# Nanobody variants against a bacterial putative addiction module antidote protein

Target, a putative addiction module antidote protein: MELKEFDIADYLDSPEVIAEYLSQILEDGDPAELVDALGDVARATGMSHIAELTGLGRESLYKTFKEGTQPRFDTVVKVLKAAGLQLTIVPARHARASGGSSQGLG

Starting nanobody (VHH), numbered sequentially: EVQLVESGGGLVQPGRSLTLSCAASGFTSISGAMGWYRQAPGKQRELVAAIKGKFIHYADSVKGRFTISRDNAKNSIYLQMNSLRPEDTALYYCARLDNPSGDLETVWGQGTQVTVSS

Co-folded model of the target and the binder:
């Protein structure tokens, strides 16, 4: 029996939620995970709206955020802006030696 | 291939707690939604909780009582079920959910029975 598939985009319903979602991925995710998450954000924001802002067709947008792709940075910025977000750069914390890795922390 | 094995179900009295576990094997560490669904007799399977990365969503009926968590090192997800009610009685399924790009298909476990009865 078919049931409704879960799509996280249905639950990304405010800029605050979207910012938290993307920030958690950026904290310790790999680049492919971020690309997939931007696709989730684009669907939550509205693919037609993103298409207008980026100048891309809807078909091209789905391909742009497919896992394993490398979207143009200006496209990334436009998606974030459409979602009500802005990029901010903060200094990274200083790395500390810890007991996690045997090579770097012996 | 991804395989999912649920455990932790059982018969409990109302107000008690259970923890369900779901161990995944063959799982590659790429982003994807994992979740718990349940199916009561005569009803359709429904979403209980989902997790993708650190994002968590709960069905309204379980919010505040159930907690989903993920242990990536063990390729496992868990469902802590507190304050259980008779209406929580169902077969609980673990799932690795398809992504919208179509690269992955949804994988279901075989389910673990939870029965809450006074």
């Amino acid at each position: 029996m078919e049931l409704k598939e879960f799509d996280i985009a249905d639950y990304l319903d405010s800029p605050e939620v979207i910012a938290e979602y993307l920030s958690q991925i950026l904290e310790d995710g790999d680049p492919a995970e971020l690309v997939d998450a931007l696709g989730d954000v684009a669907r939550a924001t509205g693919m037609s709206h993103i298409a207008e802002l980026t100048g891309l067709g809807r078909e091209s947008l789905y391909k742009t955020f497919k896992e394993g792709t490398q979207p143009r940075f200006d496209t990334v910025v436009k998606v974030l802006k459409a979602a009500g977000l802005q990029l901010t750069i903060v200094p990274a914390r200083h790395a500390r030696a810890s007991g996690g890795s045997s090579q770097g922390l012996g | 291939e991804v395989q999912l094995v649920e455990s932790g179900g059982g018969l409990v009295q109302p107000g008690r707690s259970l923890t369900l576990s779901c161990a995944a094997s063959g799982f590659t560490s790429i982003s994807g939604a994992m979740g718990w669904y349940r199916q009561a007799p005569g009803k359709q399977r429904e979403l209980v909780a989902a997790i993708k990365g650190k994002f968590i969503h709960y069905a309204d009926s379980v919010k505040g009582r159930f907690t989903i968590s993920r242990d990536n090192a063990k390729n496992s997800i868990y469902l802590q079920m507190n304050s259980l009610r008779p209406e929580d009685t169902a077969l609980y399924y673990c799932a690795r959910l398809d992504n919208p790009s179509g690269d992955l298909e949804t994988v279901w476990g075989q389910g673990t029975q939870v029965t809450v009865s006074s």

All structures and all gains or losses in binding are computational predictions, untested by experiment.

## 1. K52S/F55R

The CDR2 double mutation K52S/F55R underperforms the starting design in silico. Originally, K52 forms salt bridges with target D36 and D40, while F55 lies against target I8, Y11, L12 and Y21. The candidate cannot be placed reliably, so lost charge pairing and a charge introduced at a hydrophobic patch are only plausible causes.

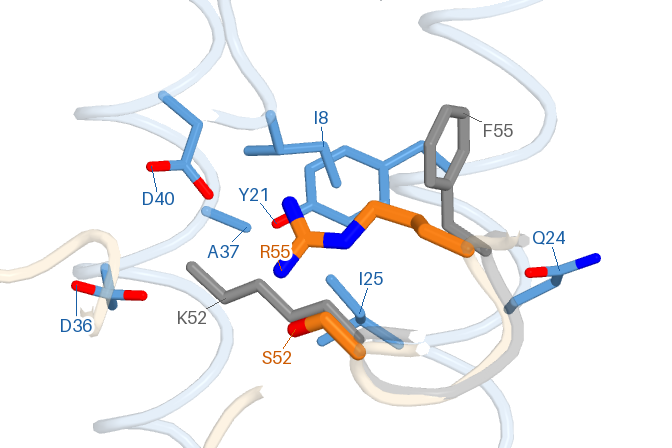
K52S/F55R overlaid on the earlier pose near target I8, Y21, D36 and D40, with old side chains gray, new ones orange and target residues blue. These views use one predicted model apiece and draw its polar contacts as dashes; the discussion ignores those that don't recur across predictions.

## 2. N99Y

N99Y, in CDR3, outperforms the starting design in silico and becomes the incumbent. Where asparagine has no stable partner, tyrosine hydrogen-bonds to target D7 and rests against target D7 and R43, suggesting that its longer reach is useful. Binder L104 also meets target E5, and binder D98 no longer sits near that like charge.

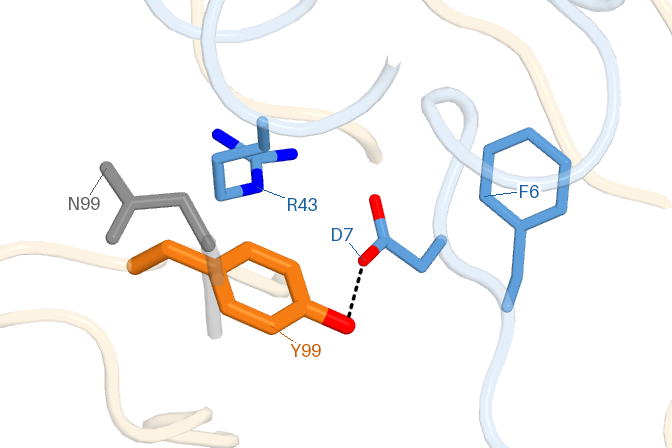
N99Y beside target F6, D7 and R43, with the old binder overlaid on the new pose.

## 3. A50Y/F55R

A50Y/F55R underperforms the incumbent in silico by a wide margin. Both original CDR2 residues touch target F6, and F55 also contacts target I8, Y11 and Y21. No dependable pose emerges. Tyrosine may crowd target F6 and arginine may suit the nonpolar surface poorly, but neither effect is isolated.

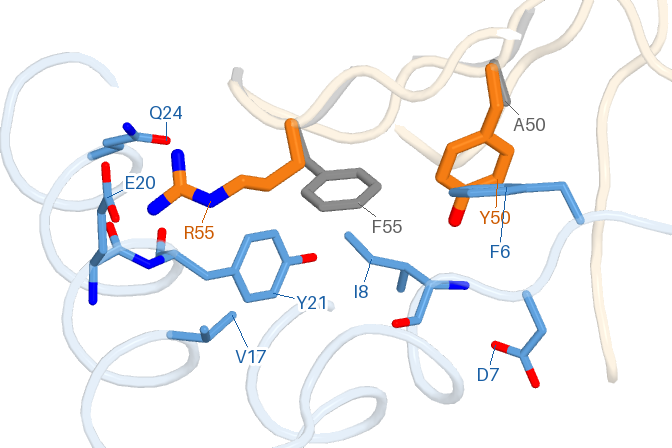
A50Y/F55R overlaid on the earlier pose near target F6, I8 and Y21.

## 4. S29N/S101Y

With S29N/S101Y, the candidate is level with the incumbent in silico and is not retained. In CDR1, position 29 trades a hydrogen bond to target E67 for simple packing. In CDR3, S101 grazes target Y62, whereas Y101 finds no lasting partner. The pose shifts without evident benefit.

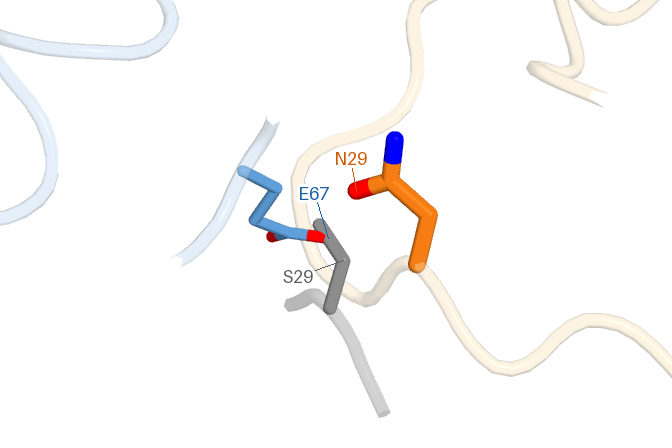
S29N beside target E67.

## 5. S29N/G53H

S29N/G53H outperforms the incumbent in silico, and both mutations are carried forward. N29 hydrogen-bonds to target E67, as serine does. In CDR2, an unengaged glycine gives way to a histidine that nestles against target Y21, I25 and E33 and hydrogen-bonds to target E33 and D36. A polar ring seems well matched to this partly hydrophobic, partly acidic surface, although the pair does not separate its contribution from that of N29.

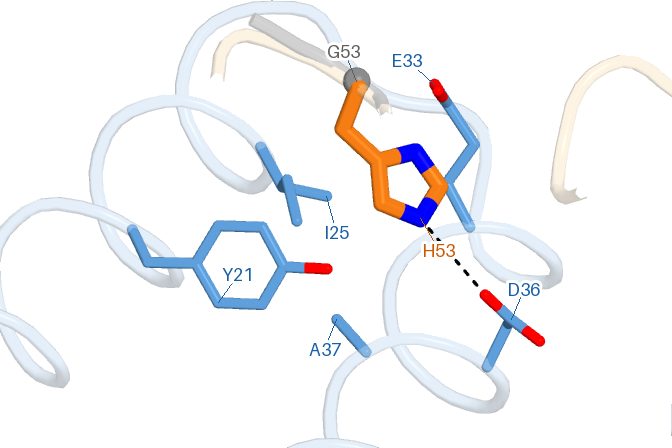
G53H among target Y21, I25, E33 and D36.

## 6. P100S

The CDR3 mutation P100S outperforms the incumbent in silico and is kept. Proline only brushes target K66, and serine only brushes target Y62, so local contacts do not explain the gain. Removing proline may let the loops settle differently, since binder I30 gains packing with target D36 and E67 and a backbone hydrogen bond to the latter.

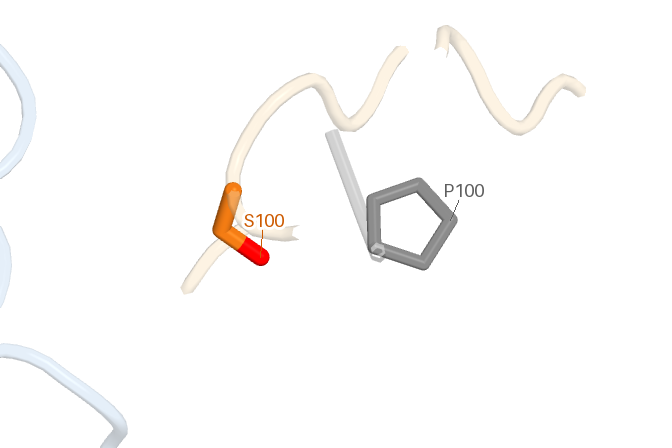
P100S, with the old binder overlaid on the new pose and no target residue near enough to draw.

## 7. K52H/Y99R

In silico, K52H/Y99R greatly underperforms the incumbent. H52 touches target I8 and Y21 but lacks lysine's salt bridges to target D36 and D40. In a shifted pose, R99 pairs with target D40, yet approaches the positive target R43 and abandons tyrosine's contacts with target E5, F6 and D7. Either mutation could account for the decline.

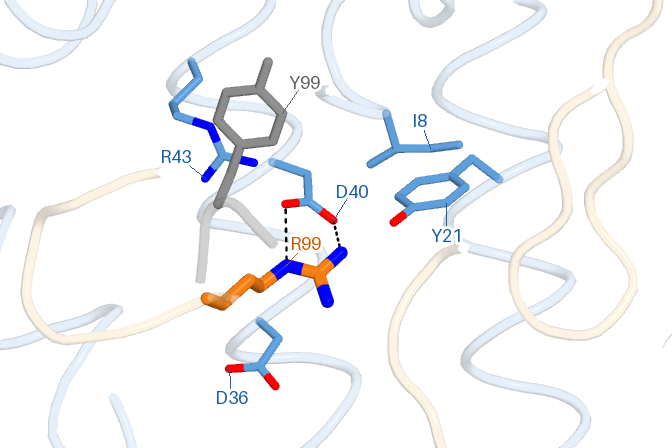
Y99R near target D36, D40 and R43, with the old binder overlaid on the new pose.

## 8. I30T/H53S

The I30T/H53S candidate underperforms heavily in silico. I30 spans target A32, E33, D36 and E67, whereas T30 holds no consistent contact. S53 retains a hydrogen bond to target E33 but none of histidine's packing. The pose moves, and the two smaller side chains probably leave too much of this helical surface uncovered.

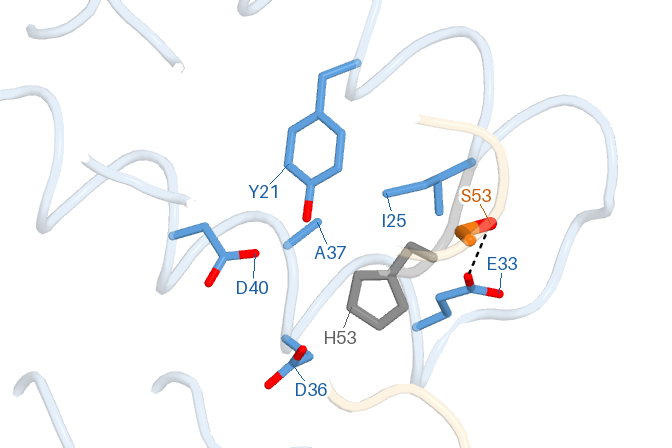
H53S among target Y21, I25, E33 and D36.

## 9. Y99L

Y99L alone underperforms the incumbent sharply in silico. Tyrosine hydrogen-bonds to the backbone of target E5 and lies along target F6, D7 and R43, while leucine scarcely reaches the arginine. Binder I30 also loses contacts. Hydrophobicity appears insufficient at position 99, where a flat ring may fit better than a branched chain.

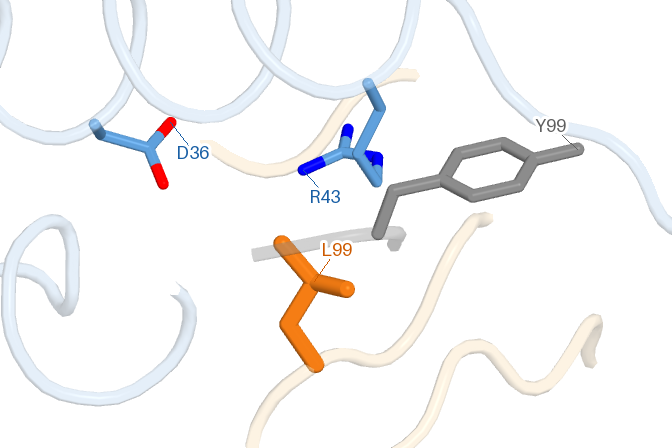
Y99L near target D36 and R43, with the old binder overlaid on the new pose.

## 10. H53K

H53K underperforms in silico by a large margin. Lysine forms a salt bridge with target E33 and still touches target I25, but forfeits histidine's contacts with target Y21, D36 and A37. Despite the acidic surroundings, positive charge seems a poor substitute for the ring's shape and its hydrogen bonding to both carboxylates.

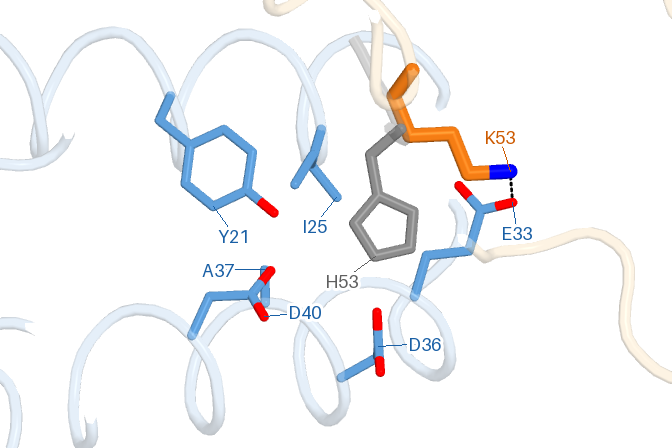
H53K among target Y21, I25, E33 and D36.

## 11. I30S/G102E

Combining I30S and G102E gives a candidate that underperforms in silico. Serine reduces isoleucine's broad packing to a glancing contact with target E67. In CDR3, G102 hardly meets target Y62, whereas E102 packs there and pairs with target R58, though close to the negative target E59. Lost packing, repulsion or both may outweigh the new salt bridge.

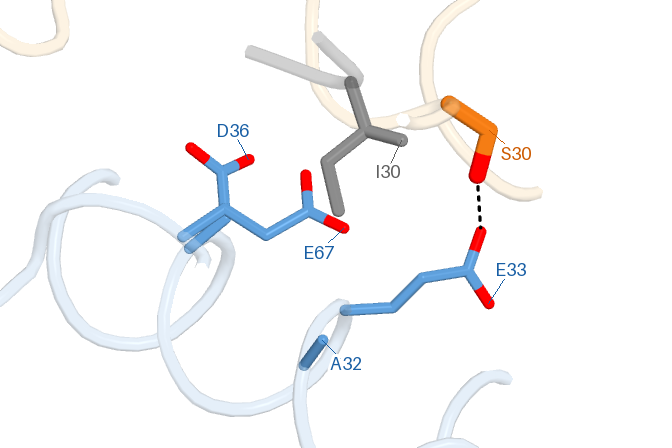
I30S beside target A32, E33, D36 and E67.

## 12. S31K

S31K, in CDR1, strongly underperforms the incumbent in silico. Serine lightly touches target D36 and E67, while lysine forms a salt bridge with target D30 and leans on target E33. Neighboring binder I30 loses target A32, E33 and D36, so accommodating the long side chain may disturb how the loop sits.

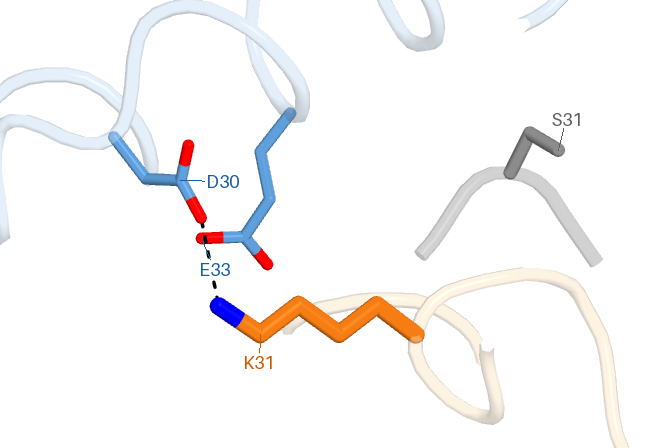
S31K near target D30 and E33, with the old binder overlaid on the new pose.

## 13. H53N/L97K

Against the incumbent, H53N/L97K underperforms in silico. N53 stays against target Y21 and I25 and hydrogen-bonds to the tyrosine, but lacks histidine's bonds to target E33 and D36. In CDR3, K97 replaces leucine's packing on target E5 with a salt bridge, which apparently cannot offset the other changes.

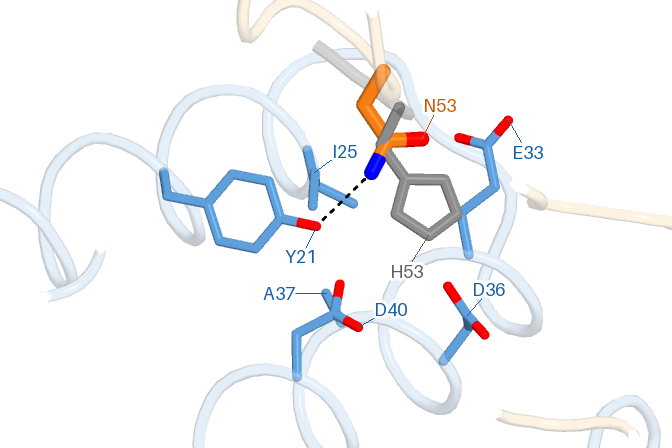
H53N among target Y21, I25, E33 and D36.

## 14. L97F/Y99F

L97F/Y99F roughly matches the incumbent in silico and is not adopted. F97 keeps target E5 and adds target F6. F99 loses the hydrogen bond to the target backbone but remains against target D7 and R43. This suggests that the ring matters more than the hydroxyl, though F97 may compensate. Binder I30 loses target A32, E33 and D36 here too, so that loss alone is a doubtful explanation for earlier declines.

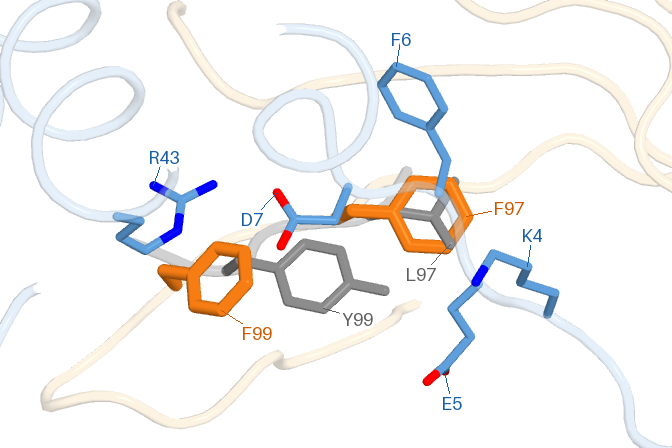
L97F/Y99F beside target E5, F6, D7 and R43.

## 15. L97T

L97T performs on a par with the incumbent in silico, and leucine is retained. Threonine gives up packing on target E5 and only skims target F6, while binder Y99 exchanges contact with target D7 for target Y62. Position 97 appears relatively tolerant.

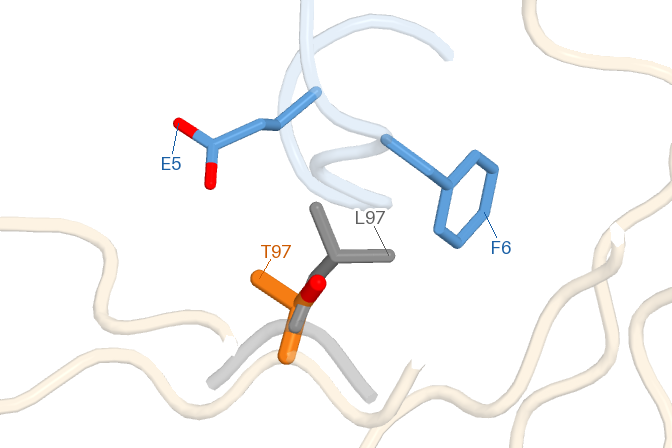
L97T beside target E5 and F6.

## 16. A50V/G102Y

A50V/G102Y underperforms severely in silico. Valine contacts target F6 as alanine does, and Y102 rests on target Y62, which glycine only grazes. These contacts do not explain the drop. Crowding at position 50 or lost glycine flexibility at 102 could contribute.

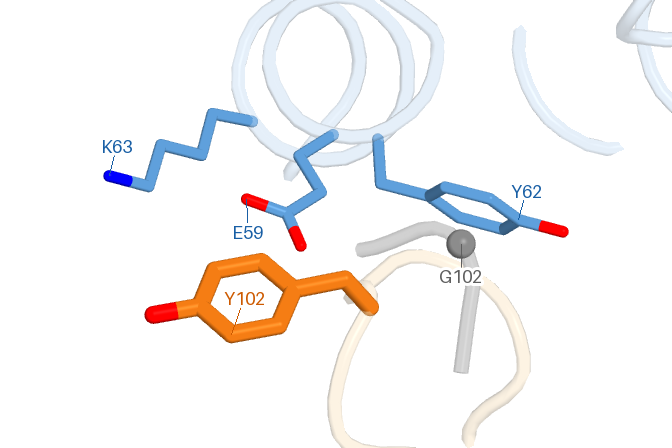
G102Y near target E59, Y62 and K63, with the old binder overlaid on the new pose.

## Final design and target preferences

The best design is candidate 6, carrying S29N/G53H/N99Y/P100S. It far outperforms the start in silico, and its interface is predicted with moderate confidence.

Final sequence: EVQLVESGGGLVQPGRSLTLSCAASGFTNISGAMGWYRQAPGKQRELVAAIKHKFIHYADSVKGRFTISRDNAKNSIYLQMNSLRPEDTALYYCARLDYSSGDLETVWGQGTQVTVSS

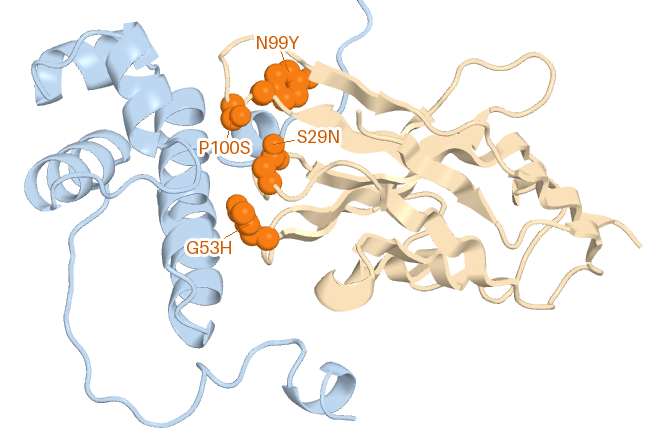
The final complex, with the target pale blue, the binder pale orange and side chains that differ from the start as orange spheres.

The predictions favor a binder that covers the target's hydrophobic patch while satisfying the adjacent acidic helical surface. Binder A33, L47, A50 and F55 surround target F6, with F55 extending to target I8, Y11 and Y21, and binder Y37 hydrogen-bonds to target E5 and the backbone of target F6. Binder K52 pairs with target D36 and D40, binder K54 pairs with target D28, and binder I30 adds nonpolar packing. Single mutations give the clearest preferences: histidine at 53 for combined packing and hydrogen bonding, aromatic tyrosine at 99 against target D7 and R43, and serine over proline at 100.

The predictions disfavor lysine at 31 or 53, despite the new salt bridges, and leucine at 99. On the weaker evidence of paired mutations, they also disfavor enlarging A50 or G102, making I30 small and polar, replacing K52, or putting arginine at 55.